A nanobody against a J domain-containing protein from Hymenobacter

The binder covers a largely helical surface of this J domain-containing protein, where apolar side chains lie among arginines and short stretches of loop. All structures and binding effects described here are model predictions, and experiments might show otherwise.

Target sequence: MKEPPLQSYRARYAAFLLRWAQFSPALPKYYAALAQDRLRQKGHYGITDQQLYSLKNDGNMPDNPAIVDVLEELAKQYHPDKIRSEKDARKFLRTWEPRPGRKVQAALQAAA

Starting nanobody (VHH): EVQLVESGGGLVQAGGSLRLSCVASGITVDDNVMAWYRQPPGNERDWVATILFSLTYYADSVKGRFTVSRDNAKNTLYLQMNSLEPEDTATYYCWDESTGIWGQGTLVTVSS

Modelled complex:
Amino acid sequence: MKEPPLQSYRARYAAFLLRWAQFSPALPKYYAALAQDRLRQKGHYGITDQQLYSLKNDGNMPDNPAIVDVLEELAKQYHPDKIRSEKDARKFLRTWEPRPGRKVQAALQAAA
Amino acid sequence: EVQLVESGGGLVQAGGSLRLSCVASGITVDDNVMAWYRQPPGNERDWVATILFSLTYYADSVKGRFTVSRDNAKNTLYLQMNSLEPEDTATYYCWDESTGIWGQGTLVTVSS
């Protein structure tokens, strides 16, 4: 048996969830349209509104990290006072169950 | 200093149950990905179960029989093992993803 890697897929997902749980309540009402504009300005195309909704509502980690970065920027810009502390984010995550898409779910099970 | 100390191992008849404990110090058990591994006699260390916030994952060989859980007030990770089989005989280790630290292990022997 080899030792588990320090940056396993499960560790990456945990880091994503903690970050998402902090900024998600601070997203503005029209975050999807705002995010699309910024992603295009940064050279990222082909991101759908459904991908953005799935991230925000279900904790579905995207393949492209720029999506998370842009959403976090919007949260900090529009409602910085609603960003959760790390402590409050962890408290939320202890009882809330993410519903990531099939691709993410399969990777989480296989990453052992 | 981070320490993980397993306990609860022992000799049990096939079909029986045991609950293992892993008491952590220097970290909190709900901070990161934590896992149980086992090393059968003369074999490599194999993954058993992982806990990640509200999510749990299990190796196919233990799914439905073992349950990983935690008690944040006691800073303790648990492994409830039911319907034990001789093939479950191993030294069981607690592992913390963020530090890479292993406990010293607790021996479980399942007699036929």

Residues are numbered sequentially along each chain, without an antibody numbering scheme. At the outset, the binder's CDR2 lies against target R10, Y13, A14, L17 and L93, while D30 and D31 in CDR1 form salt bridges with target R94 and R90. Every mutation is made in the binder, and each mutant is compared with the parent sequence, meaning the best design up to that point.

(1) The S98I mutant has a predicted affinity about equal to that of the parent sequence. Neither serine nor isoleucine at this CDR3 position makes steady contact with the target, so the added hydrophobic bulk apparently has nothing to bury. Binder Y57 loses its contact with target R10 at no evident cost. The parent sequence is kept.

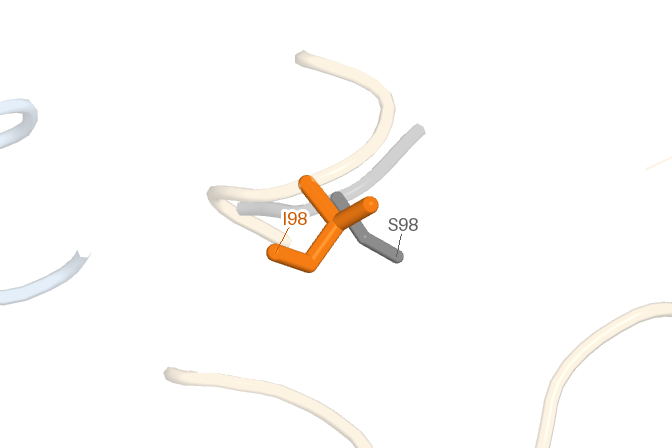
Binder mutation S98I, with the old side chain in gray and the new in orange; target residues, blue in these close-ups, are too distant to appear here. Throughout, dashed lines are the polar contacts of just the one model drawn; the description keeps to bonds found in a majority of the models.

(2) With F53I, the binder is predicted to hold the target far more loosely. F53, in CDR2, rests on a hydrophobic patch formed by target A14, L17 and L93, and with isoleucine the model finds no reliable binding arrangement. Hydrophobicity alone seems insufficient, perhaps because a short, branched side chain cannot span the patch as a flat ring does. F53 stays.

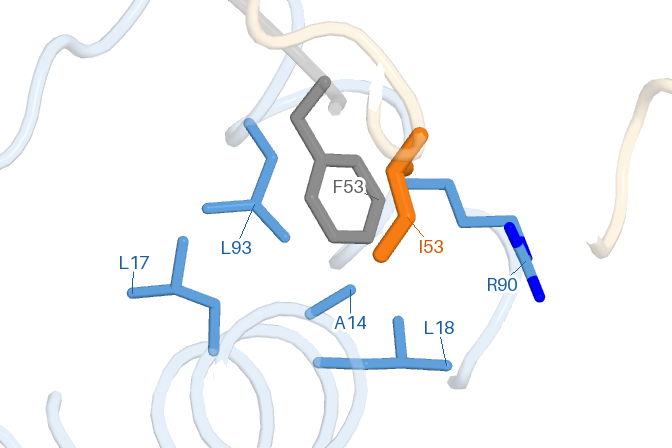
F53I beside target A14, L17, L18, R90 and L93.

(3) According to the model, L52F probably enhances recognition of the target. Like the leucine, the new CDR2 phenylalanine lies against target R10, Y13 and A14, and its broader face plausibly fills that space better. Nearby, binder S54 gains a backbone-to-backbone hydrogen bond with target L93 and binder L55 reaches target Y13, while framework W102 picks up target M1. The mutant becomes the parent sequence.

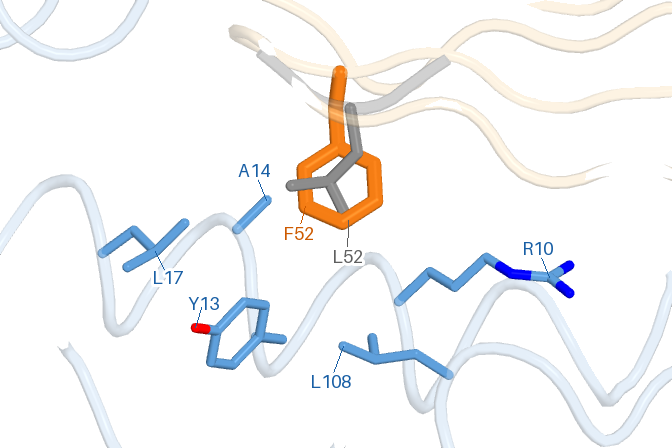
L52F among target R10, Y13, A14, L17 and L108.

(4) For F53Y, the prediction is essentially no change in affinity. Tyrosine keeps the ring against target A14, L17 and L93 and adds a hydrogen bond to the backbone of A14. That gain may be offset elsewhere, since binder S54 loses its bond to target L93 and binder W102 leaves target M1. Either ring seems to suit the patch, and F53 is retained.

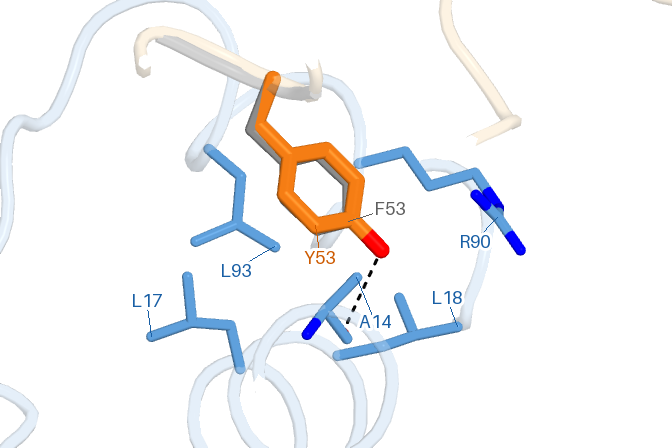
F53Y with target A14, L17, L18, R90 and L93.

(5) Predicted binding of the L55F and Y58L double mutant is severely impaired. Both CDR2 positions keep their partners: F55 touches target Y13 and P98 as leucine did, and L58 preserves the backbone hydrogen bond to target Q109. Only the bond between binder S54 and target L93 disappears, which hardly explains so large a decline. Neither mutation can be blamed individually, and both are dropped.

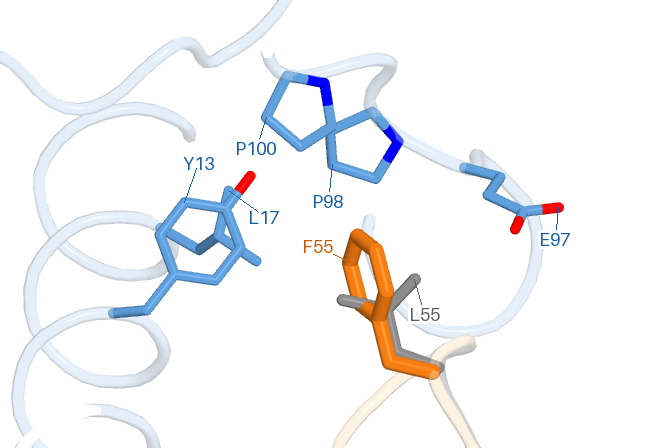
L55F near target Y13, L17, E97, P98 and P100.

(6) The Y57T mutant shows a greatly decreased computed affinity. In the parent sequence, this CDR2 tyrosine lies against target R10 and L108, whereas the mutant cannot be placed on the target with confidence. Threonine is probably too short and polar to cover the leucine and the aliphatic stem of the arginine. The mutation is discarded.

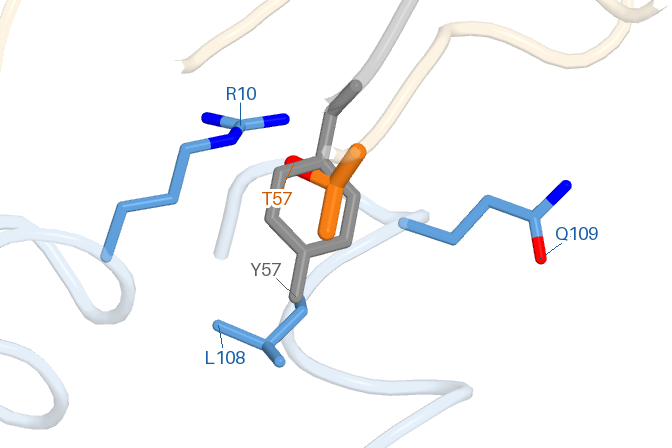
Y57T next to target R10, L108 and Q109.

(7) Carrying D31E and F52Y together, the binder is expected to bind much more loosely. D31 in CDR1 normally nestles against target R90, forming a salt bridge and a backbone hydrogen bond, and F52 meets target R10, Y13 and A14. The mutant yields no dependable complex. A longer acid might misalign the salt bridge, or a hydroxyl might crowd the ring's site, but the two effects cannot be separated. Neither mutation is kept.

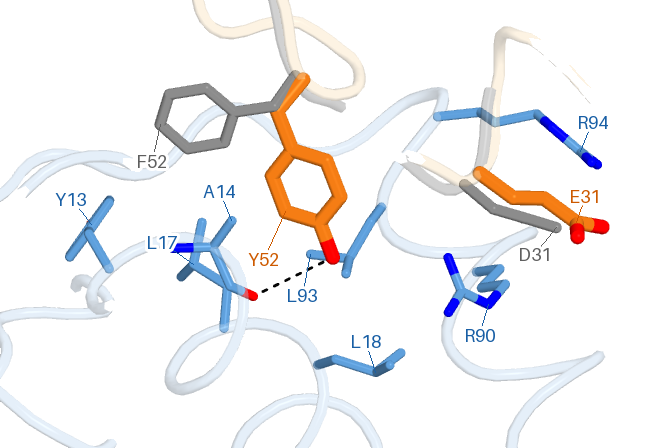
F52Y and D31E with target Y13, A14, L17, R90, L93 and R94.

(8) In the model, F53K greatly impairs recognition of the target. The ring's contacts with target A14, L17 and L93 give way to an uncertain placement of the binder. Lysine offers a flexible, charged chain to an apolar patch close to target R90 and R94, and presumably suits neither its shape nor its electrostatics. The parent sequence stands.

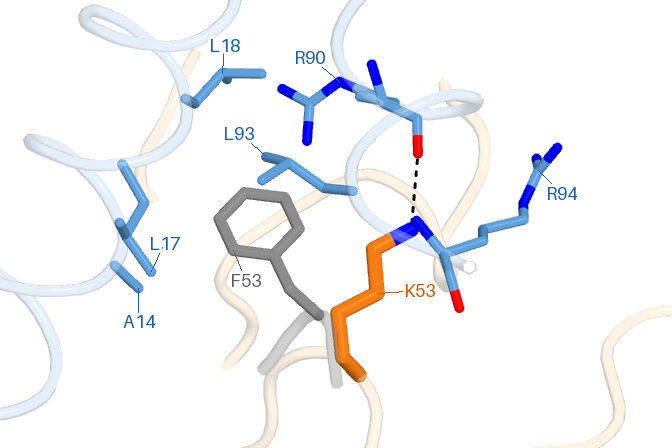
F53K facing target A14, L17, R90, L93 and R94.

(9) For F52M combined with L55F, the predicted outcome is a large loss of affinity. In the parent sequence, these CDR2 residues both touch target Y13, with F52 also on R10 and A14 and L55 on P98. No convincing complex emerges for the mutant. L55F has now appeared in two unfavorable pairs, which casts suspicion on it, although flexible methionine could also be responsible. Both mutations are set aside.

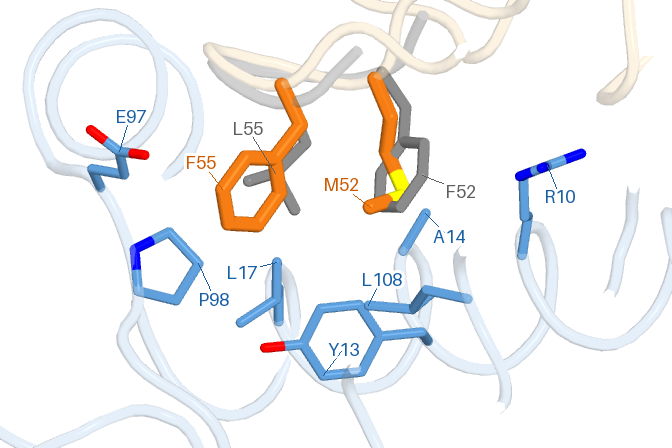
F52M and L55F around target R10, Y13, A14, L17 and P98.

(10) Modelled binding of the F53A and L55Y double mutant is far weaker. Alanine removes the ring that covers target A14, L17 and L93, while tyrosine enlarges the side chain lying on target Y13 and P98. The model cannot settle on a bound position. Given the earlier mutants at position 53, losing that ring could be enough, so little is learned about L55Y. The parent sequence is unchanged.

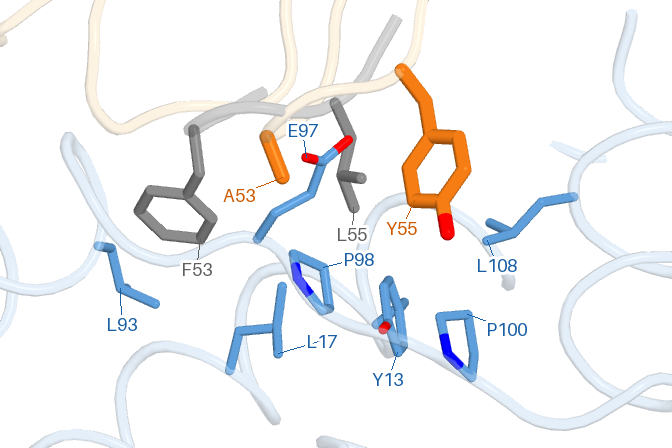
L55Y and F53A near target Y13, L17, L93 and P98.

(11) The T99N mutant has an increased predicted affinity. Neither residue at this CDR3 position touches the target consistently. Elsewhere, binder S54 comes against target R94, and framework R45 and W102 release target M1. These shifts do not clearly explain the gain, which may arise indirectly through the conformation of the loop. T99N joins L52F in the parent sequence.

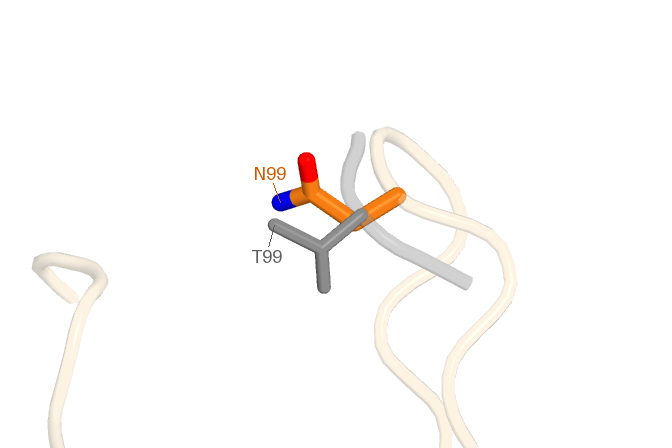
T99N, with no target residue near enough to be drawn.

(12) With E97Q, the binder is predicted to bind more loosely. This CDR3 residue touches target A11 both before and after the mutation, so the contacts offer no explanation. Glutamine preserves the size of glutamate but removes its charge, which may be useful near target R10. The glutamate is retained.

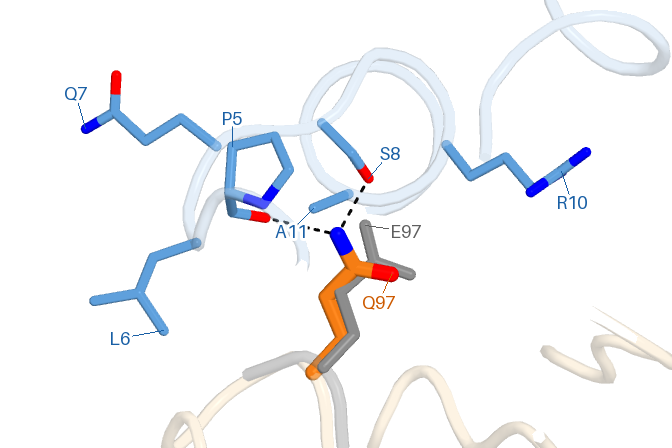
Binder E97Q beside target Q7, S8, R10 and A11.

(13) By the model's estimate, Y57L with E97D probably enhances recognition of the target. In CDR2, L57 contacts target R10 and L108, whereas the tyrosine in the current parent sequence engages only L108. In CDR3, the shorter D97 stays acidic and exchanges contact with target A11 for a hydrogen bond to target S8. Framework W47 also reaches target Q109, while binder S54 leaves target R94. Leucine seems to supply the apolar reach that threonine lacked, but the gain belongs to the pair, and both mutations are carried forward.

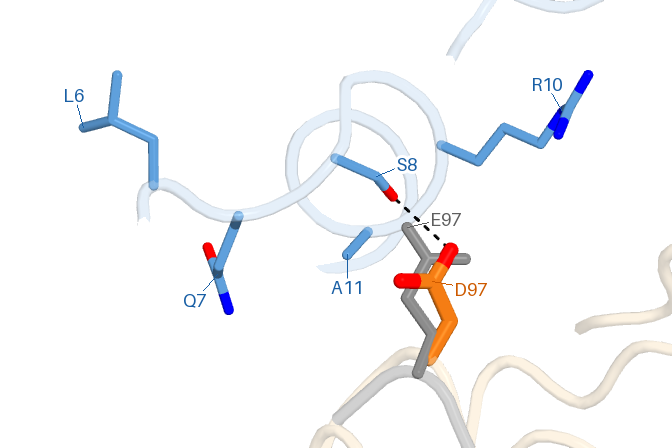
Binder E97D beside target Q7, S8, R10 and A11.

(14) For the reversion F52L, the model predicts a loss of affinity. The phenylalanine in this parent sequence rests on target Y13 and A14, whereas leucine touches R10 and Y13 and gives up A14. The result mirrors mutant 3 in a different background, supporting the inference that the ring fits this helical surface better. F52 remains.

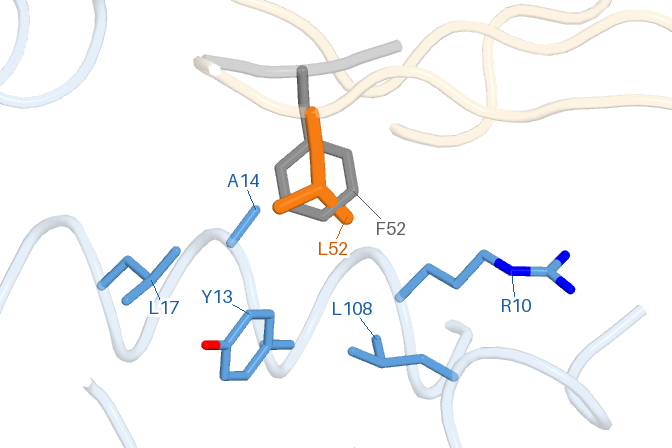
F52L among target R10, Y13, A14, L17 and L108.

(15) Predicted binding of the A59L mutant is about unchanged. Alanine and leucine at this CDR2 position both merely graze target Q109, so the larger side chain seems to find little extra surface. Binder S54 regains contact with target R94 without evident benefit. The mutation is not adopted.

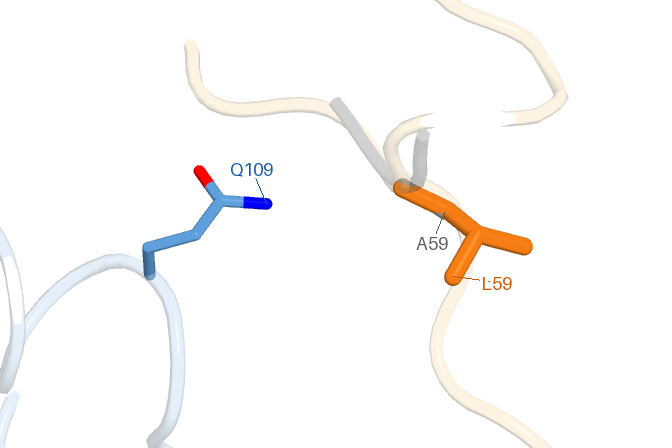
A59L near target Q109.

(16) The T50I mutant has a sharply decreased computed affinity. Isoleucine lies against target R10 as the CDR2 threonine does, but binder D31 loses its salt bridge to target R90, and binder Y58 its backbone hydrogen bond to target Q109. Losses at such separate sites suggest that the bulkier, apolar residue shifts the seating of the whole binder. T50 is kept.

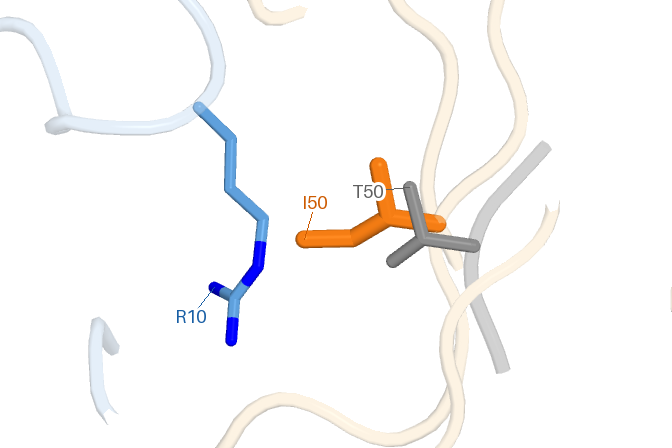
T50I against target R10.

The best design overall is mutant 13, which carries L52F, Y57L, E97D and T99N. It is predicted to bind far better than the starting nanobody, and its interface is modelled with confidence.

Final sequence: EVQLVESGGGLVQAGGSLRLSCVASGITVDDNVMAWYRQPPGNERDWVATIFFSLTLYADSVKGRFTVSRDNAKNTLYLQMNSLEPEDTATYYCWDDSNGIWGQGTLVTVSS

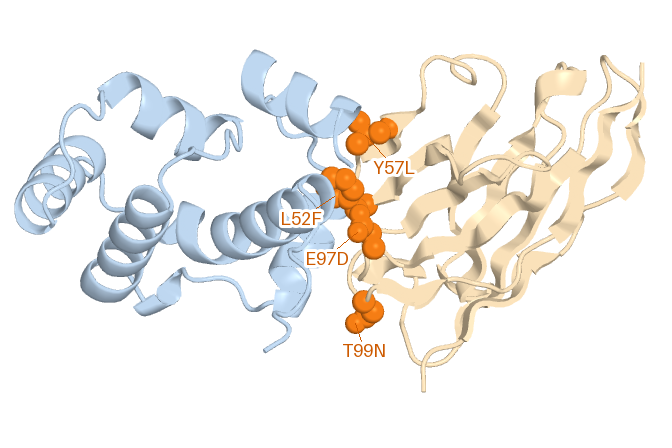
The final complex, with the target in pale blue, the binder in pale orange and the side chains that differ from the start as orange spheres.

The predictions favor a binder that covers this target's apolar helical surface with a closely fitted CDR2. Binder position 53 calls for an aromatic ring, phenylalanine or tyrosine, over target A14, L17 and L93, and position 52 does best with phenylalanine against target Y13 and A14. Position 57 suits a sizeable hydrophobic side chain, leucine or tyrosine, beside target R10 and L108, while position 50 prefers threonine to isoleucine. Leucine is the safest choice at position 55, although aromatic replacements appear only in double mutants.

Around this core, the favored design keeps D30 and D31 opposite target R94 and R90, an acid at binder position 97 near target S8, and hydrogen bonds from binder S54 and Y58 to the target. Asparagine at position 99 is favored for reasons the contacts leave unclear. The predictions argue against nonaromatic residues at position 53, threonine at 57, added bulk at 50 and removal of the charge at 97, and they show no reward for larger hydrophobic side chains at the peripheral positions 59 and 98.